Mutating a nanobody against a Mycoplasmopsis cupin

The target is the Cupin 2 conserved barrel domain-containing protein from Mycoplasmopsis.

Target sequence, possibly a single domain: MDKQISFLSTYNFTKFNFSNLKKGKEKFDLIYDSKNFYIQIIYSKKVNSSWMKNDTIENVFLLKGKAILEDENKNIIKMKKGDFLTIKEELKHKINWSSRKCIWIALHHK

Starting nanobody, numbered sequentially along the chain: EVQLVESGGGLVQPGGSLRLSCAASGFISKTDELSWVRQAPGKGLEWVSYIYLLSKRINYADSVKGRFTISRDNSKNTLYLQMNSLRAEDTASYYCARVKPGSVDPDVWGQGTLVTVSS

Computed backbone of the complex, before any changes:
């Protein structure tokens, strides 16, 4: 039996009120989760993160705001609205700084 | 039902170290955030650290960055806060908390454990 193909659902990232988020905090919305990958929206407010690394590849767009990222090799990347970055698995990286209203969409391989 | 129970608080001298534990019972989803929040005597709540479990994203309040380390043992369903180079201003009740996806505020809190930093 063939499955019916239809739209799934919509998500809108423009409604979030950053006044509810404390400085240095983030909010995470998982908007798609499958066997092979997941997609999340991340809301960041003046973030200076710890060093982190992913077990898998992350592809990230900056939808709003600005940020400065650093990797373990001391490369600095300045991101602004519309920028795209691929972060390879096991690469240690951090957010040195993010703007007060910063929105990311991230696709993580599984 | 999720329950969180903190332990490891106590009296410690300035410059000392202490490790807090938060044992979780019940189901913690990989999409949850686990956090440490503290309340100094007569003050409001101050978030200390969080870990977003799905991406293992960790952050700290500026006041503790470089001195405190959050970690989790998935096999024991336990969250830790290693506190080094303690100062008098770190004196507070420390709470473990859970934030569900889509929220900014915790929906589950532990009872708290008291940390006193005094000469």
């Amino acid at each position: 039996m063939d499955k019916q193909i239809s739209f799934l659902s919509t998500y809108n990232f423009t409604k979030f009120n950053f006044s509810n988020l404390k400085k240095g905090k983030e909010k995470f919305d998982l908007i798609y989760d499958s066997k092979n990958f997941y997609i999340q929206i991340i809301y960041s407010k003046k973030v200076n993160s710890s060093w982190m690394k992913n077990d898998t590849i992350e592809n990230v767009f900056l939808l709003k705001g600005k940020a400065i990222l650093e990797d373990e090799n001391k490369n600095i990347i300045k991101m602004k609205k519309g920028d795209f970055l691929t972060i390879k698995e096991e690469l240690k990286h951090k957010i040195n700084w993010s703007s007060r209203k910063c929105i990311w969409i991230a696709l993580h391989h599984k | 039902e999720v329950q969180l129970v903190e332990s490891g608080g106590g009296l410690v001298q300035p410059g000392g170290s202490l490790r807090l534990s938060c044992a979780a019972s019940g189901f913690i989803s990989k999409t949850d955030e686990l956090s440490w929040v503290r309340q100094a005597p007569g003050k409001g709540l101050e978030w200390v650290s969080y870990i977003y479990l799905l991406s293992k994203r960790i952050n700290y309040a500026d006041s503790v960055k470089g001195r405190f380390t959050i970690s989790r043992d998935n096999s024991k369903n336990t969250l830790y806060l290693q506190m080094n180079s303690l100062r008098a201003e770190d004196t507070a009740s420390y709470y473990c908390a859970r934030v569900k996806p889509g929220s900014v505020d915790p929906d589950v809190w532990g009872q708290g454990t008291l940390v006193t930093v005094s000469s």

All structures and binding effects here are model predictions, and experiments could show otherwise.

Trial 1. Y50P and Y52H replace two CDR2 tyrosines that lie against target Phe28. Binder Tyr50 also packs on target Lys25 and Glu26, hydrogen bonding to the latter. If only improvements on the parent, here the starting design, are worth making, does this pair qualify? Result: It doesn't; predicted binding drops sharply. No reliable pose emerges, plausibly because aromatic packing is lost and proline disturbs the strand.

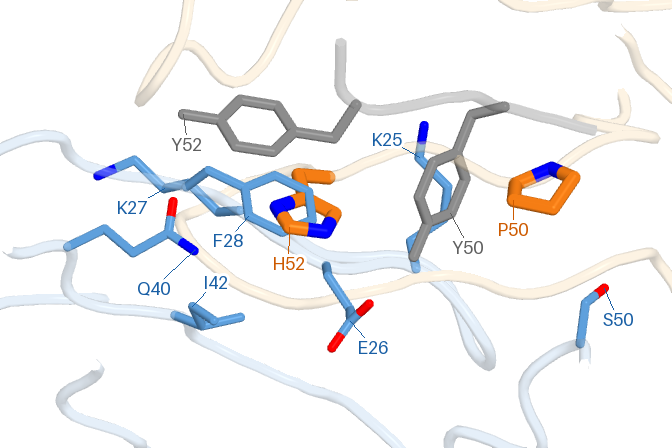
Y50P and Y52H overlaid on the parent's pose near target Lys25, Glu26 and Phe28, with old side chains gray, new ones orange and target residues blue. Throughout, dashed lines are the polar contacts of just the one model drawn; a bond that most other predictions lack is treated as absent in the text.

Trial 2. In CDR3, P101N replaces a proline that grazes target Phe28, and V104D a valine nestled against target Phe16, Asn20 and Lys27. Would this variant, if built, beat the parent? Result: Probably not; it is predicted to fall far short. Its placement is uncertain, but burying a charge beside a phenylalanine could be costly.

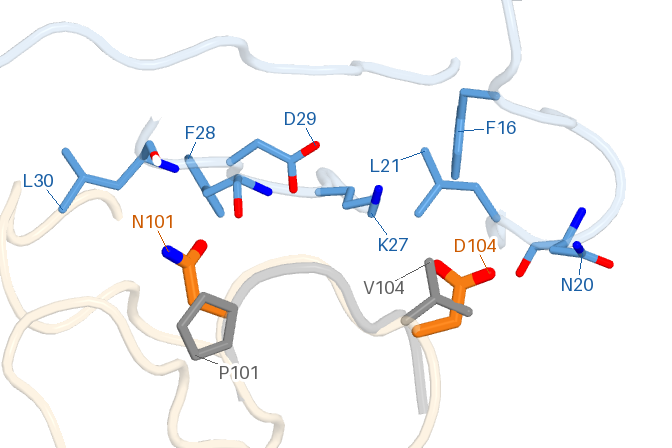
P101N and V104D overlaid on the parent's pose near target Phe16, Asn20, Lys27 and Phe28.

Trial 3. Binder Arg57 packs on target Glu26, Phe28 and Met52 and forms a salt bridge with that glutamate, while binder Ile58 brushes target Ser49 and Ser50. Do R57H and I58T loosen the hold? Result: Yes, the modelled hold is greatly reduced, with no dependable binding position. Histidine may lack arginine's reach, though the threonine could also contribute.

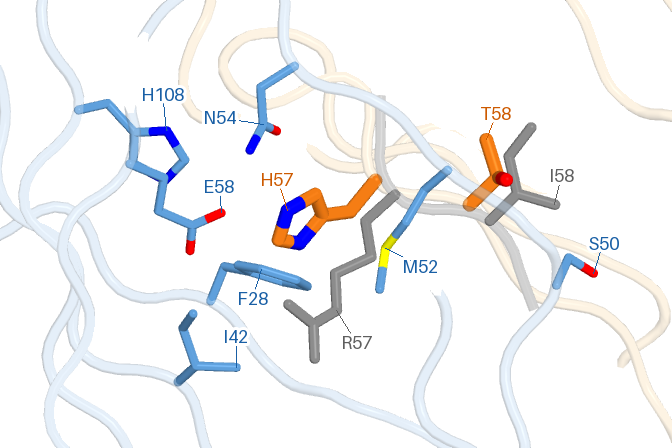
R57H and I58T near target Phe28, Ser50 and Met52.

Trial 4. E33S replaces the CDR1 glutamate paired with target Lys25, while R57H again replaces the arginine lying across target Glu26, Phe28 and Met52. How does affinity compare with the parent's? Result: Predicted affinity falls far short. The complex is poorly defined, perhaps because two salt bridges go at once.

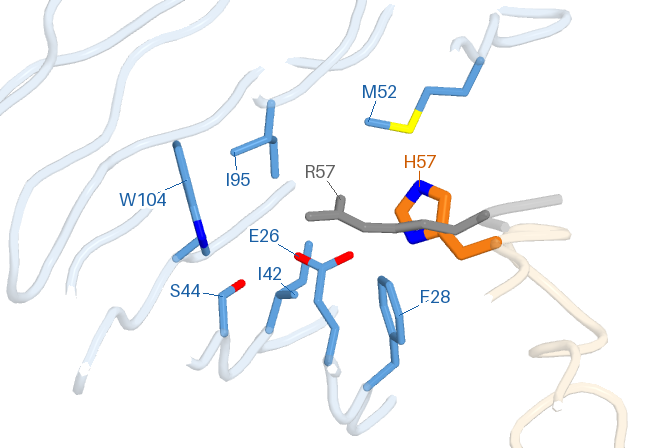
R57H near target Glu26, Phe28 and Met52.

Trial 5. Y50P replaces the tyrosine spanning target Lys25, Glu26 and Phe28, and G102R a CDR3 glycine skimming target Lys27, Phe28 and Asp29. What happens to engagement? Result: It is predicted to be much weaker, and no trustworthy pose appears. Y50P is a repeat suspect, although arginine might also crowd the loop.

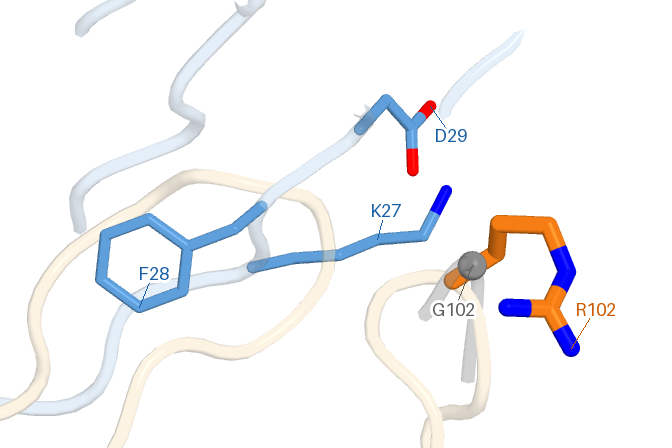
G102R overlaid on the parent's pose near target Lys27, Phe28 and Asp29.

Trial 6. S55L and I58L alter light CDR2 contacts: the serine's with target Tyr38, Gln40, Asn54 and His108, and the isoleucine's with target Ser49 and Ser50. Does this pair earn a place? Result: It doesn't; predicted binding goes down. The docking is unresolved, but leucine may suit the fairly polar surroundings of binder position 55 poorly.

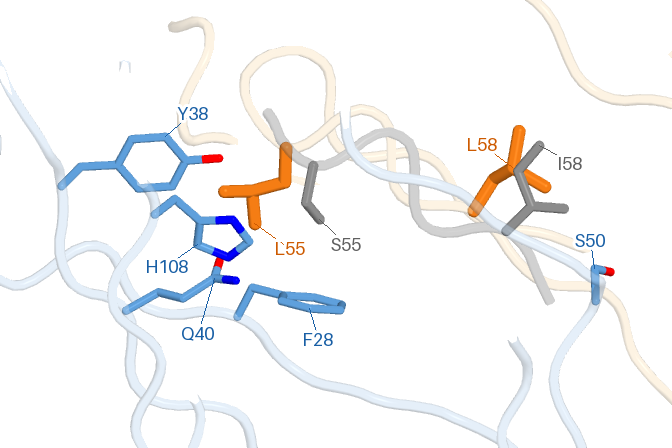
S55L and I58L near target Tyr38, Gln40, Ser50 and His108.

Trial 7. L54S replaces a CDR2 leucine resting on target Tyr38, and S55T the neighboring serine that grazes the same ring. Would the variant outdo the parent? Result: Probably not; it is expected to trail far behind. No convincing pose is found, and serine presumably cannot cover the ring as leucine does.

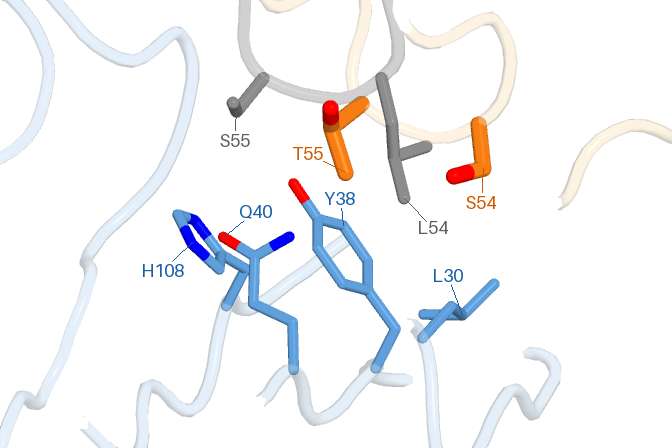
L54S and S55T near target Leu30, Tyr38, Gln40 and His108.

Trial 8. K30G removes a CDR1 side chain with no steady target contact, and R57F replaces the arginine on target Glu26, Phe28 and Met52. Does the grip suffer? Result: Yes, the predicted grip is much weaker, leaving the arrangement uncertain. A rigid ring may fit badly where arginine lay, or glycine may loosen CDR1.

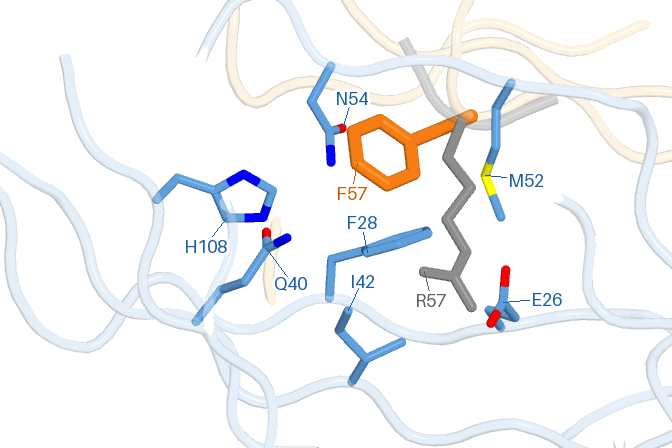
R57F overlaid on the parent's pose near target Glu26, Phe28 and Met52.

Trial 9. E33S replaces the salt-bridge partner of target Lys25, and I58T the isoleucine beside target Ser49 and Ser50. How does this combination measure up? Result: Its computed affinity is far below the parent's, without a credible pose. Every pairing of E33S, R57H and I58T has now lost heavily, suggesting that no single one is solely responsible.

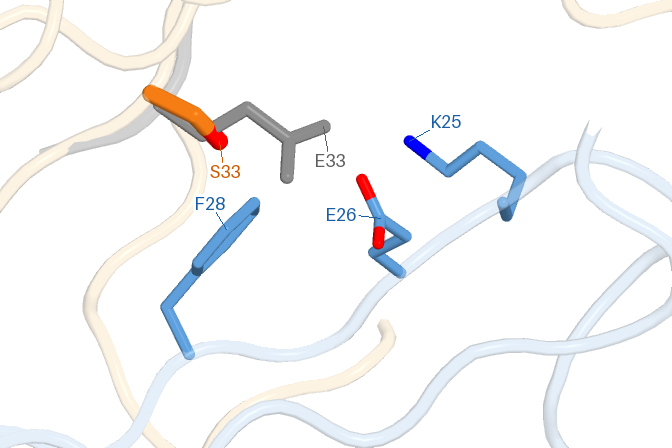
E33S overlaid on the parent's pose near target Lys25, Glu26 and Phe28.

Trial 10. S55I enlarges the serine near target Tyr38 and Gln40, and V104L the valine against target Phe16, Asn20 and Lys27. What follows for engagement? Result: It is predicted to weaken. Binder Ile55 packs on target Phe28, and binder Leu104 keeps the valine's partners. However, binder Tyr50 leaves target Phe28, and binder Asn59 loses its hydrogen bond to the target Gly24 backbone. The added bulk may displace existing contacts.

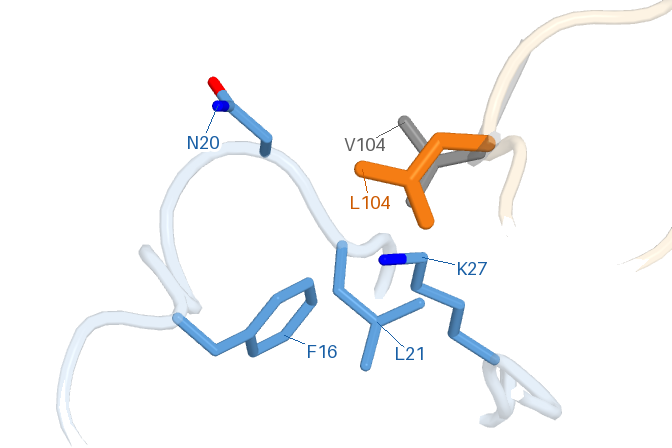
V104L near target Phe16, Asn20, Leu21 and Lys27.

Trial 11. R57D reverses the charge facing target Glu26, Phe28 and Met52, while P101N replaces the proline grazing target Phe28. Does this variant make the cut? Result: It doesn't; modelled binding declines. Binder Asp57 keeps only the Phe28 contact and may repel target Glu26. That probably outweighs new hydrogen bonds from binder Asn101 to the target Leu30 backbone and from the binder Gly102 backbone to target Lys27.

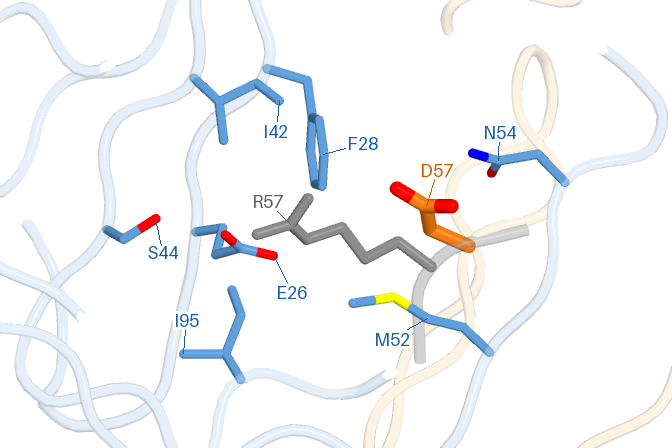
R57D near target Glu26, Phe28 and Met52.

Trial 12. Y52N and R57L replace two CDR2 residues touching target Phe28, the arginine also reaching target Glu26 and Met52. Would this variant bind better than the parent? Result: Probably not; it is predicted to be far weaker. No pose is well supported, possibly because both shorter side chains leave the phenylalanine less covered.

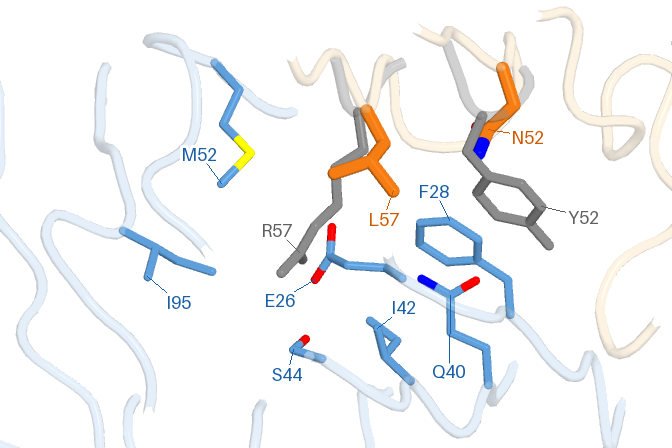
Y52N and R57L overlaid on the parent's pose near target Glu26, Phe28 and Met52.

Trial 13. I58F and P101Q replace residues that make only glancing contact, the isoleucine with target Ser49 and Ser50 and the proline with target Phe28. Do they reduce the hold? Result: No, the predicted hold becomes firmer, and this variant becomes the parent. Binder Phe58 packs on target Ser50. Binder Gln101 packs on target Asp29 and Leu30 and hydrogen bonds to the latter's backbone. Elsewhere, binder Lys30 gains a salt bridge with target Asp33, binder Asn59 bonds to the target Asn48 backbone, and binder Tyr50 shifts its hydrogen bond to the backbone of target Glu26. Both mutations plausibly fill underused space, but their contributions cannot be separated.

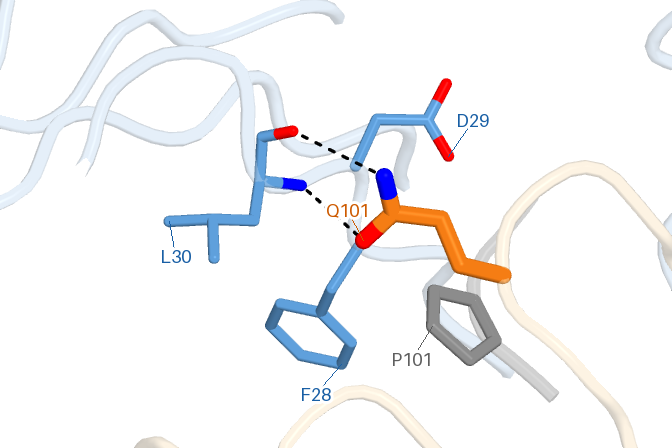
P101Q near target Phe28, Asp29 and Leu30.

Trial 14. E33P replaces the glutamate paired with target Lys25, and V104I the valine against target Phe16, Asn20 and Lys27. How does the variant compare with the new parent? Result: Its predicted affinity falls far short, and its position is unsettled. Proline cannot form the salt bridge and may strain CDR1, while isoleucine could crowd the valine's site.

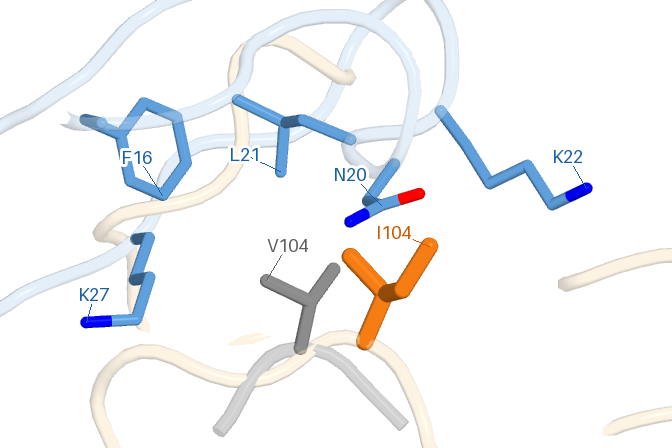
V104I overlaid on the parent's pose near target Phe16, Asn20 and Lys27.

Trial 15. S55D replaces the serine now brushing target Phe28, Tyr38, Gln40 and His108, and S103P a CDR3 serine grazing target Lys27. What is the effect on engagement? Result: It is predicted to strengthen, so both mutations join the parent. The backbones of binder Pro103 and Lys100 hydrogen bond to target Lys27, and that of binder Gly102 to target Asp29. Binder Asn59 gains a bond to target Ser50, while binder Lys56 loses its salt bridge with target Asp55. Proline may brace CDR3 in a useful shape. The binder's new aspartate touches the target only lightly, so its role is unclear.

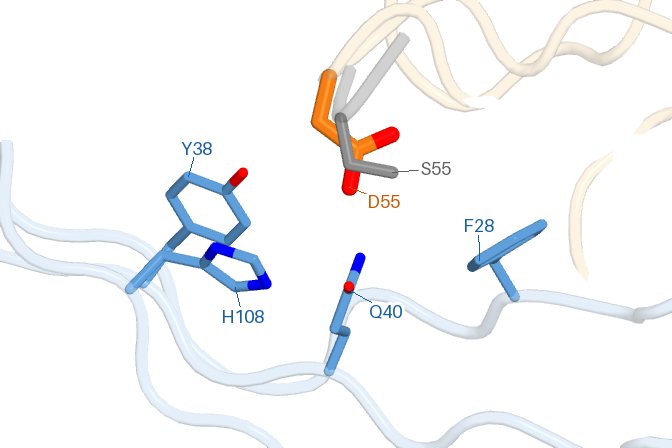
S55D near target Phe28, Tyr38, Gln40 and His108.

Trial 16. D55A trims the aspartate near target Tyr38, Gln40 and His108, and R57P replaces the arginine, which now packs on just target Phe28 and Met52. Does this pair count as an improvement? Result: It doesn't; predicted binding falls steeply, with no reliable pose. Proline likely gives up that packing and may distort CDR2, while alanine's share is unknown.

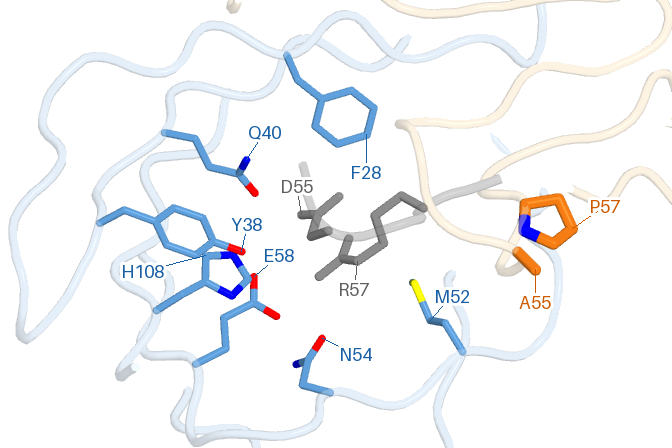
D55A and R57P overlaid on the parent's pose near target Phe28, Tyr38, Gln40 and Met52.

Trial 17. L54I reshapes the leucine now on target Leu30 and Tyr38, and P103R replaces the proline whose backbone bonds to target Lys27. Would this variant beat the parent? Result: Probably not; it is expected to fall far short. Binder Ile54 keeps both partners, but binder Arg103 loses the hydrogen bond and only skims the lysine. A looser loop and charge repulsion are plausible causes.

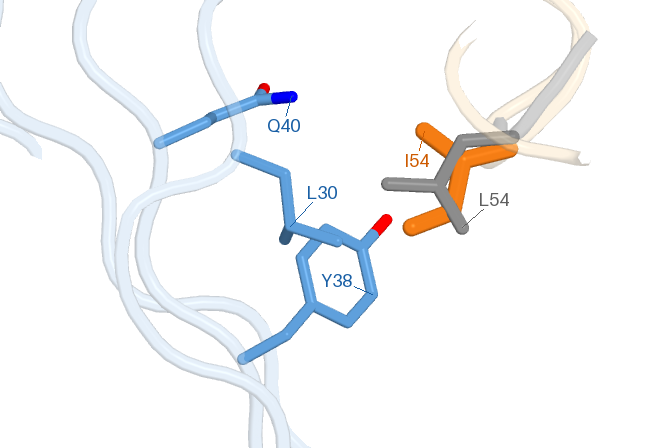
L54I near target Leu30, Tyr38 and Gln40.

The best design comes from trial 15 and carries S55D, I58F, P101Q and S103P. It has a confidently modelled interface and is predicted to bind far better than the start.

Final sequence: EVQLVESGGGLVQPGGSLRLSCAASGFISKTDELSWVRQAPGKGLEWVSYIYLLDKRFNYADSVKGRFTISRDNSKNTLYLQMNSLRAEDTASYYCARVKQGPVDPDVWGQGTLVTVSS

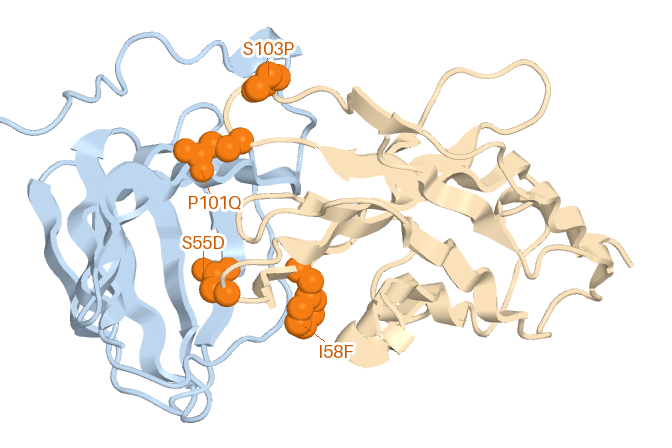
The final complex, with the target pale blue, the binder pale orange and side chains that differ from the start as orange spheres.

What does this target want from a binder? Since mutations came in pairs, individual preferences are inferred. The predictions favor covering target Phe28 with aromatic Tyr50 and Tyr52 and a long Arg57. They also favor keeping acidic Glu33 opposite target Lys25, hydrophobic Leu54 on target Leu30 and Tyr38, and compact Val104 against target Phe16. Binder Trp47, Asn59 and Lys65, never mutated, add packing and hydrogen bonds.

Predicted gains come where contact was light: aromatic Phe58 on target Ser50, and polar Gln101 and rigid Pro103 in a CDR3 that hydrogen bonds along target residues 27 to 30, with Asp55 at least tolerated. The predictions disfavor variants that replace binder Arg57, Glu33 or Val104, put proline at binder position 50, add hydrophobic bulk at 55, or place arginine at 102 or 103 beside target Lys27.